# A minibinder for the ribonuclease P protein component of Portibacter

The target was the ribonuclease P protein component from Portibacter.

Target sequence: MANFSFPKSVRLTNKKKFELLFEESQIVKAFPLKIMFRLKEDTLNEPESPKFQFAFTVPKRSFKKAVDRNYLKRRMKEAFRLNKQLLEETLPPFYGIIIYTNREKQDFHAIEKAMIKALTKLNAHLSDI

Starting binder: GEEEERQLAEVEDIADNLRAVGRVFFSMGKEDGKTDEQTAGDVIAFMAKENEVEYTDLQKARMEEILLELFSELQ

In silico complex, binder last:
């Protein structure tokens, strides 16, 4: 097909290109967590790639010390491990980034409650596609 | 100098987060037909936004080096 949109799309900056990727994705929020997610394309049924691919982050703007960020990441990962079954196996494949959004440490109980809520919302969003 | 060392130390301090995000972006970048350098740029832009920081050229170069090494391992 002919390329009708010509020079503008070629000149996207890294920042603008990133915004397009994650502005086309959905966000679910459950304090103190948010999950940014994007569907994988249908052509990527690769056996090496997990169906649901996640990263866990605690932004440095929220916790300056690495020990605090690692503490929270470990608890987020454990909460996810215990509750990942909330994501139904019939969901389409997707990428996700799970972000801690508070500037105070929450205990494991609070993090797990938030993870359950976030994963439930994520499952509902992806089931409606 | 001391300032350059401080700037690089800040990158090393976030290197685990950089790699974790990098693994996800590597898969997305391949899906989107991006070069490894383009994908590294996307990760750097994501980190800058989430950390509310404008990284210096020295820091961006170090971040790119870490990400390209990671991507080489993932190939």

All structures and outcomes here were computed, so "tighter" and "looser" describe predictions rather than measured affinities.

## The binder's two interface helices

The first variant, Met28→Gln, Phe46→His and Glu50→Asp, was predicted to impair binding severely. It could not be placed reliably on the target. In the parent sequence, Met28 had rested against target Phe22, Arg38 and Tyr95, Phe46 against target Phe18 and Ile97, and Glu50 had paired with target Arg61. Making two hydrophobic contacts polar probably hurt, though no swap could be blamed individually.

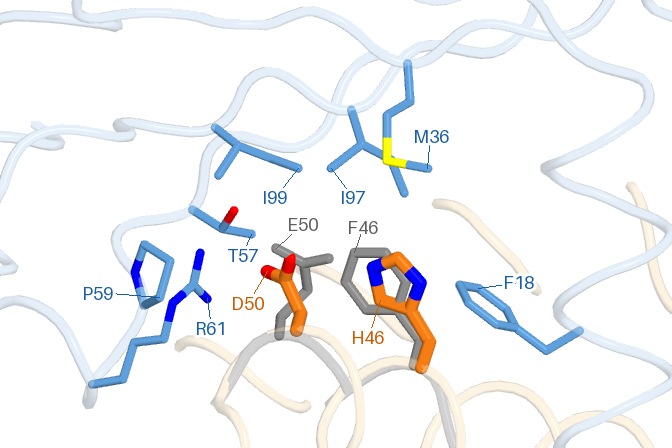
Phe46→His and Glu50→Asp overlaid on the earlier pose, with old side chains gray, new ones orange and target residues, including Phe18, Arg61 and Ile97, blue. Dashes in these pictures mark polar contacts in a single prediction; the description keeps to bonds found in a majority of the models.

Asp42→Ala with Glu52→His likely made the binder neither tighter nor looser. Ala42 and binder Gln38 met target Phe18 as Phe46 left it. His52 stayed against target Arg61 without the former salt bridge, suggesting that this pairing was dispensable. The parent sequence was kept.

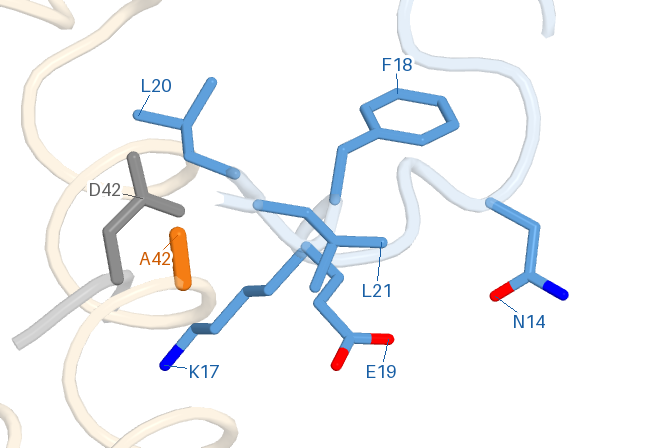
Asp42→Ala near target Asn14, Phe18 and Leu21.

The binder bearing Ala20→Ser, Asp36→Leu and Ala45→Leu was predicted to stick better, and it became the parent sequence. Ser20 only grazed target Ala55 and Phe56, as alanine had, and position 36 remained out of contact. Leu45 offered a larger nonpolar surface to target Asn14, while binder Lys30 gained a salt bridge to target Glu46. Either might have helped, but the swaps were not tested separately.

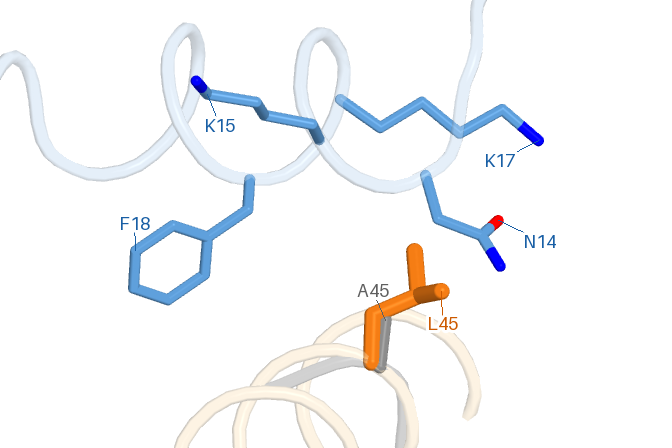
Ala45→Leu beside target Asn14, Lys15, Lys17 and Phe18.

## The first helix and the target's basic patch

What Asn17→Asp and Phe26→Tyr did, in the model, was boost binding, and both were carried forward. Asp17 kept the hydrogen bond to the backbone of target Val58, added one to Thr57, and turned the hydrogen bond with Lys73 into a salt bridge. Position 26 had no lasting contact either way, so an acid facing a lysine was the likelier explanation.

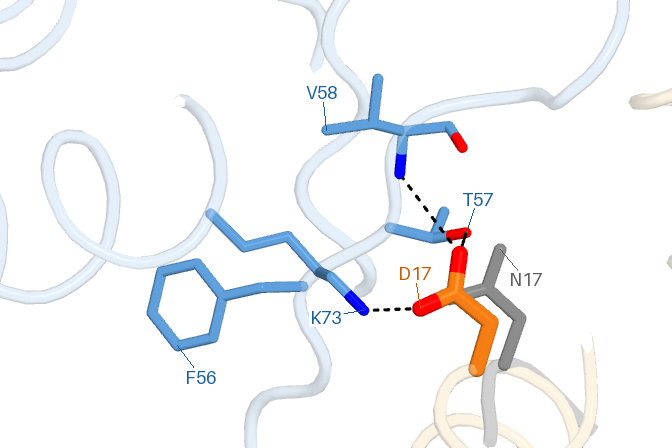
Asn17→Asp with target Thr57, Val58 and Lys73.

Asp13→Glu, Asp32→Trp and Phe46→Gln were worth a look for their large predicted cost to binding. Glu13 kept the salt bridge to target Lys60 but lost the one to Arg69. Trp32 lay against target Arg38 instead of pairing with its charge. Gln46 held on to target Ile97 but let go of Phe22 and Met36. New contacts from binder Glu50 to target Thr57 and Pro59 evidently did not compensate.

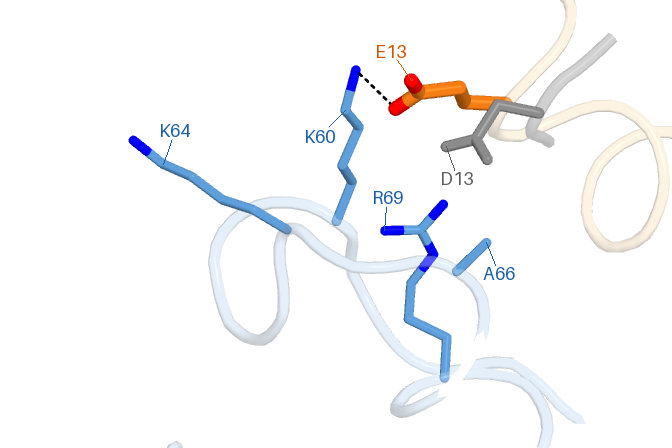
Asp13→Glu near target Lys60 and Arg69.

Gly1→Ser likely left the binder about as tight as the parent sequence, and was not kept. Neither residue engaged the target from the amino terminus. Binder Met28 picked up target Phe22, with no evident benefit.

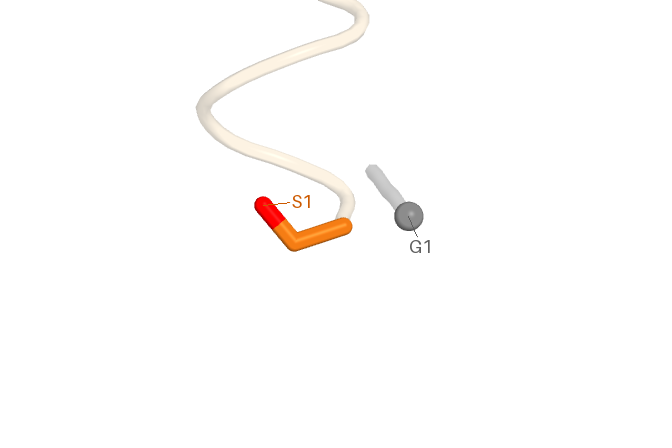
Gly1→Ser, with no target residue close enough to draw.

The variant with Asp13→Trp and Val24→Leu was expected to stick far worse. Trp13 retained a backbone hydrogen bond to target Arg69 but could not replace the salt bridges to Lys60 and Arg69. Leu24 added target Gln53 and Ile97 to valine's partners, Ala55 and Tyr95, while binder Phe25 lost Ile97. The missing charge was the obvious suspect, although this pair could not settle it.

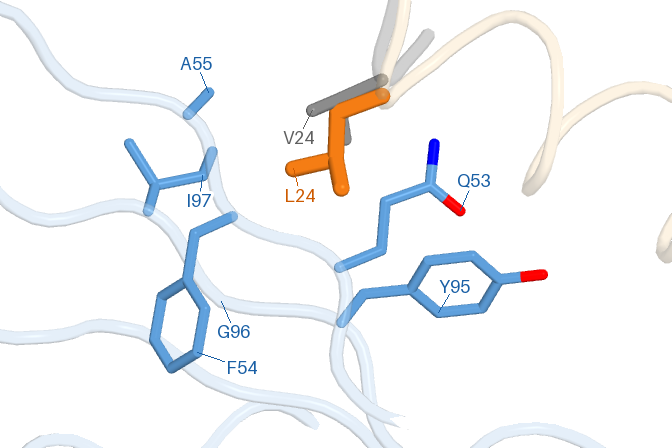
Val24→Leu against target Gln53, Ala55, Tyr95 and Ile97.

The computed effect of Asp17→Ser with Asp32→Leu was a sharp drop in binding. Ser17 merely brushed target Thr57 and Lys73. Leu32 touched target Arg38 without a salt bridge, and binder Glu31 lost its bridge to that arginine too. Stripping acids from two separate basic sites plausibly explained the drop.

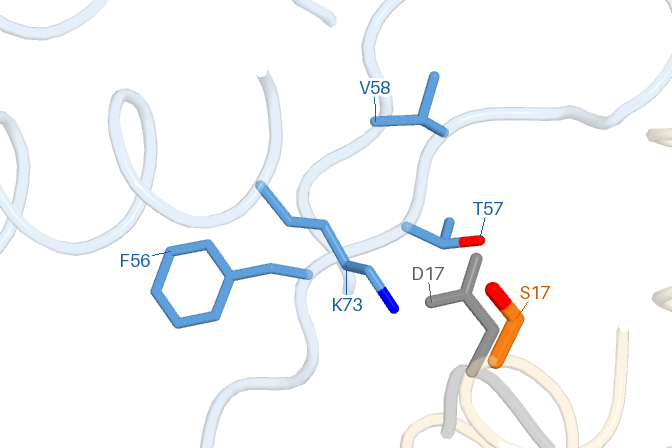
Asp17→Ser near target Thr57, Val58 and Lys73.

## The second helix and the loop beyond it

Asp42→Asn, Glu50→Ala and Glu52→Arg together were predicted to impair binding badly. Asn42 gained a contact with target Leu21, but Ala50 gave up a salt bridge to target Lys34 and a backbone hydrogen bond to Arg61. Arg52 then put a positive charge beside that same arginine. Since histidine had been tolerated at 52, repulsion and the losses at 50 seemed likelier causes than the absence of Glu52.

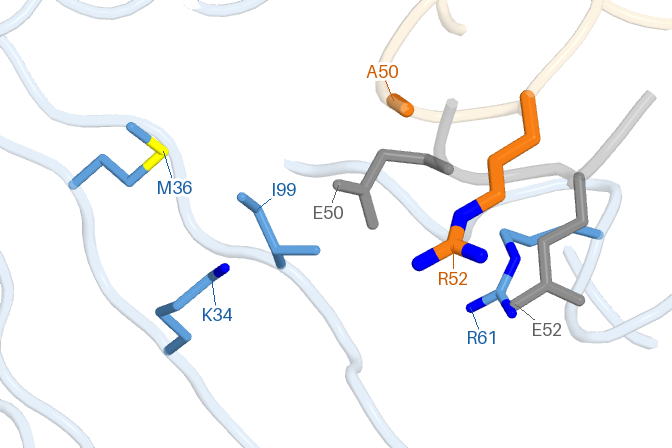
Glu50→Ala and Glu52→Arg near target Lys34, Met36 and Arg61.

Thr56→Ser probably made binding neither tighter nor looser. This loop position had no persistent target contact with either side chain, and threonine stayed.

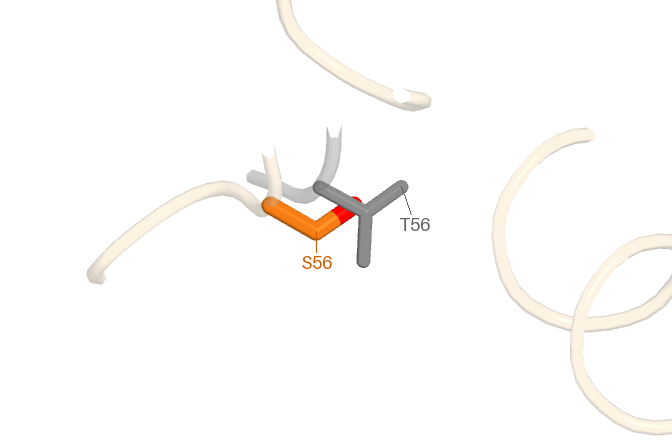
Thr56→Ser, with no target residue within drawing range.

The binder bearing Phe46→Trp was modelled as sticking about as well as the parent sequence. The larger ring kept target Phe22, Met36 and Ile97 and reached Ile99. Meanwhile binder Phe25 lost target Ile97, and Asp17 lost its hydrogen bond to target Thr57. The hydrophobic patch seemed to accept more bulk without rewarding it, and phenylalanine remained.

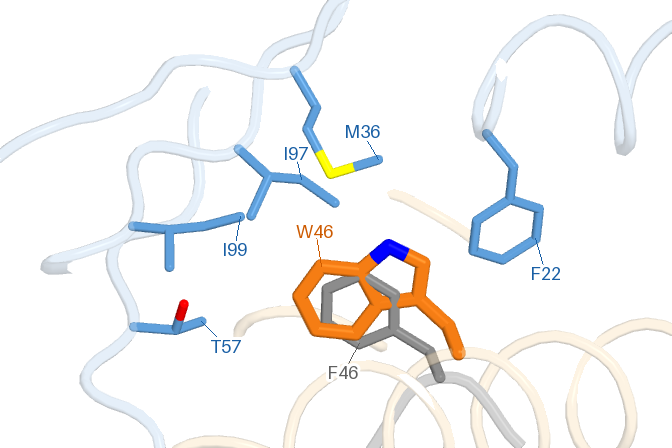
Phe46→Trp among target Phe22, Met36, Ile97 and Ile99.

What Asp13→Phe and Glu50→Trp did was greatly reduce predicted binding. Phe13 lost the salt bridges to target Lys60 and Arg69. Trp50 spread over target Met36, Pro59 and Ile99 but gave up the pairing with Lys34. Added nonpolar contact apparently could not repay the lost charges.

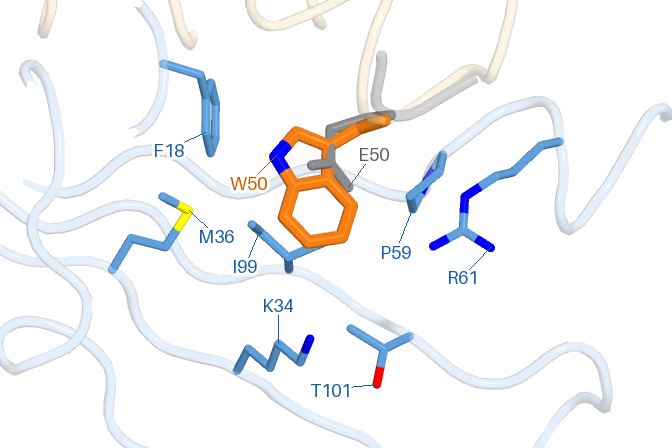
Glu50→Trp near target Lys34, Met36, Pro59 and Ile99.

## The first helix along the target's sheet

Val24→Tyr, Met28→Glu and Glu31→Tyr were worth a look because predicted binding fell steeply. No dependable bound arrangement emerged. All three original residues had touched target Tyr95, and Glu31 had also paired with target Arg38. Two bulky rings and a charge in place of methionine may have disrupted this cluster, but there were no new contacts to check that against.

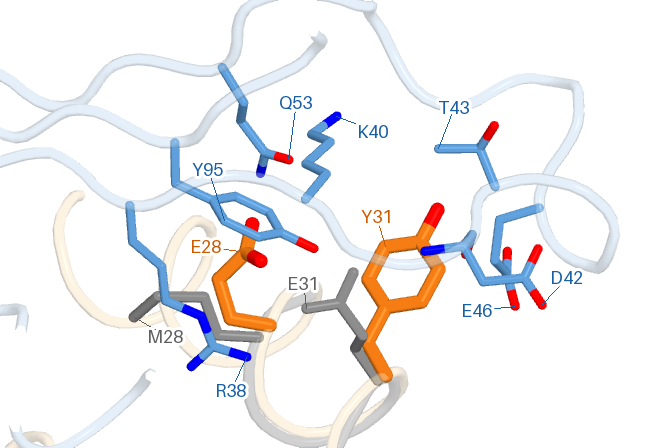
Glu31→Tyr and Met28→Glu overlaid on the earlier pose, near target Arg38, Lys40 and Tyr95.

Asp17→Arg likely made the binder far looser. This swap alone left no credible model of the complex. Aspartate had engaged target Thr57, Val58 and Lys73, so a long, positive side chain presumably brought both crowding and repulsion.

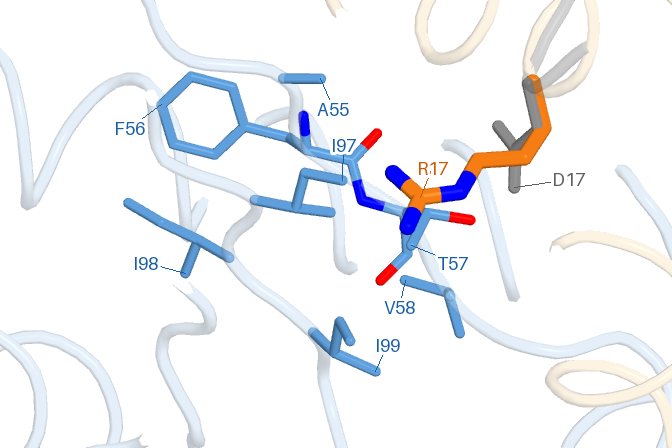
Asp17→Arg overlaid on the earlier pose, beside target Phe56, Thr57 and Val58.

The variant carrying Ser27→Thr, Met28→Asn and Asn51→Tyr was predicted to stick much worse. Thr27 lost serine's hydrogen bonds to target Gln53 and Tyr95. Tyr51 traded a hydrogen bond to the backbone of target Lys60 for contact with Pro59. Asn28 did hydrogen-bond to target Arg38 and Tyr95, but binder Glu31 lost its salt bridge and Asp17 its hydrogen bonds. The damage was too widespread to assign to one swap.

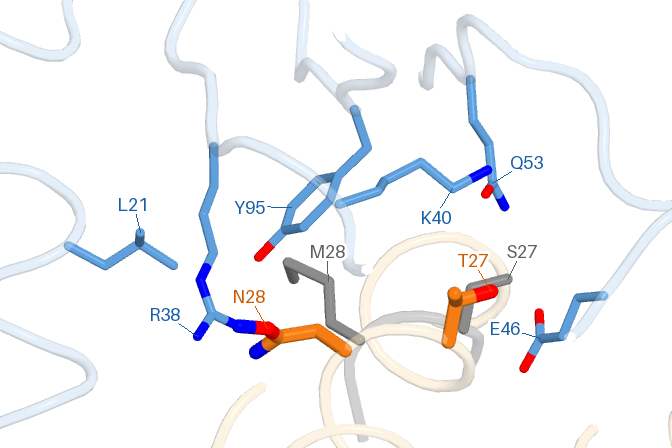
Met28→Asn and Ser27→Thr near target Arg38, Gln53 and Tyr95.

## Around the rim and core of the interface

In the calculation, Glu50→Arg basically reduced binding. The salt bridge to target Lys34 became a meeting of like charges, and the backbone hydrogen bond to target Arg61 disappeared. As a single swap, it was good evidence that this position preferred an acid to a base.

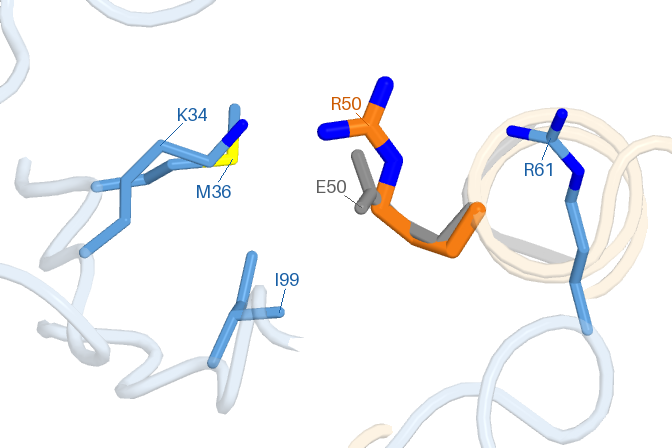
Glu50→Arg near target Lys34 and Arg61.

Gly22→Ala was worth a look because it improved predicted binding, and it joined the parent sequence. Neither residue made steady contact with the target. Alanine favors helices more than glycine does, so it may have steadied the first helix. Nearby, binder Asp16 gained a hydrogen bond to target Asn70, and Asp17 exchanged its contacts with target Thr57 and Val58 for a salt bridge to Arg69.

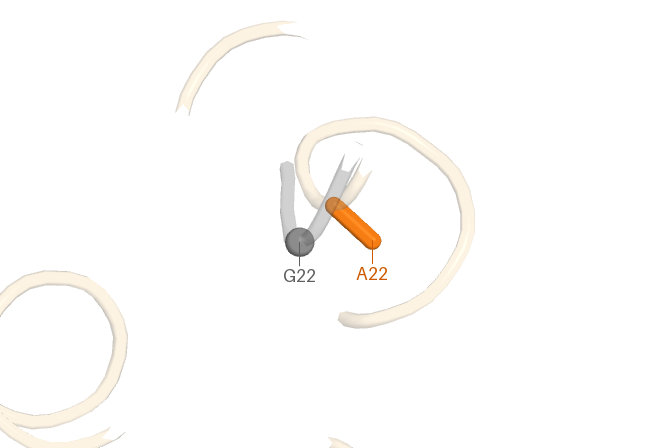
Gly22→Ala, with no target residue near enough to show.

Glu52→Gln with Glu54→Asn likely left binding no tighter or looser, and neither was kept. Gln52 still lay against target Arg61, and Asn54 lost only a glancing contact with target Asn14. Once again the salt bridge from position 52 appeared optional.

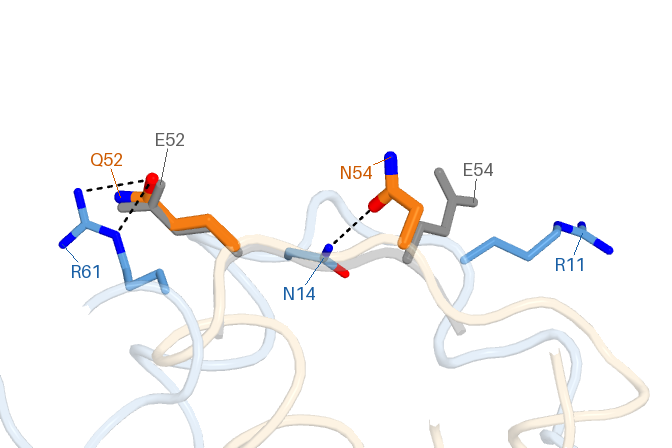
Glu52→Gln and Glu54→Asn near target Arg11, Asn14 and Arg61.

The binder bearing Val24→Leu alone was predicted to stick about as well as the parent sequence, so valine stayed. Leucine kept target Gln53, Ala55 and Tyr95 and exchanged Phe54 for Ile97. This tolerance pointed to Asp13→Trp as the main problem in the earlier pair, although the parent sequence had since gained Ala22.

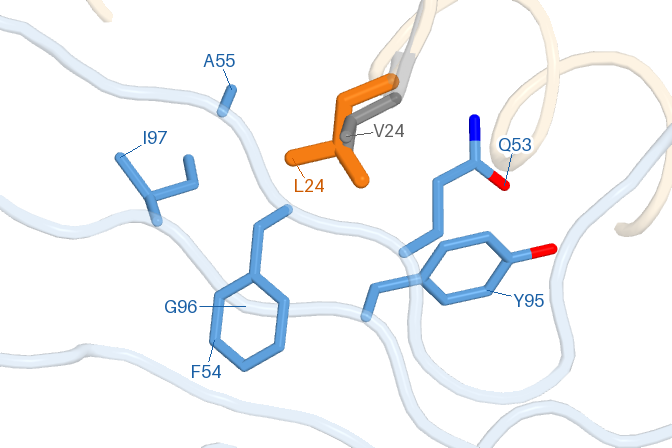
Val24→Leu beside target Gln53, Phe54, Ala55, Tyr95 and Ile97.

## The interface as a whole

The best design carried Asn17→Asp, Ala20→Ser, Gly22→Ala, Phe26→Tyr, Asp36→Leu and Ala45→Leu. Its interface was modelled with confidence, and it was predicted to bind far better than the starting binder.

Final binder: GEEEERQLAEVEDIADDLRSVARVFYSMGKEDGKTLEQTAGDVILFMAKENEVEYTDLQKARMEEILLELFSELQ

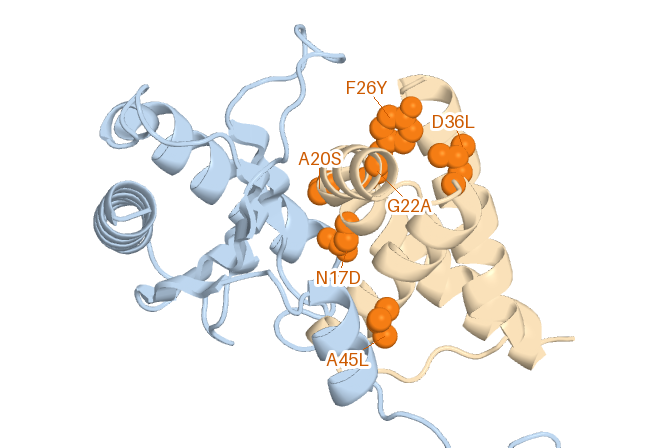
The whole final complex, with the target pale blue, the binder pale orange and side chains that differ from the start as orange spheres.

The predictions favored a hydrophobic center flanked by acids. Binder Val24, Phe25, Met28 and Phe46 covered target Phe18, Phe22, Ala55, Tyr95, Ile97 and Ile99, with Leu45 against target Lys17 and Phe18. Leucine at 24 and tryptophan at 46 were tolerated without gain. Every variant with a polar residue at 28 or 46 fared much worse, though always alongside other swaps.

Around that center, the models favored Asp13 facing target Lys60 and Arg69, Asp17 facing Arg69 and Lys73, Glu31 and Asp32 facing Arg38, and Glu50 facing Lys34. Small polar side chains supplied hydrogen bonds, from Ser20 to target Lys73, Ser27 to Gln53 and Asn51 to the Lys60 backbone. Within the first helix, alanine was preferred to glycine at 22, while positions 1, 52, 54 and 56 allowed some freedom.

The clearest thing to avoid was a positive charge at 17 or 50, since arginine at either lowered predicted binding on its own. The combined swaps also argued against trading the acids at 13, 31, 32 and 50 for nonpolar or aromatic side chains, even where those made new contacts.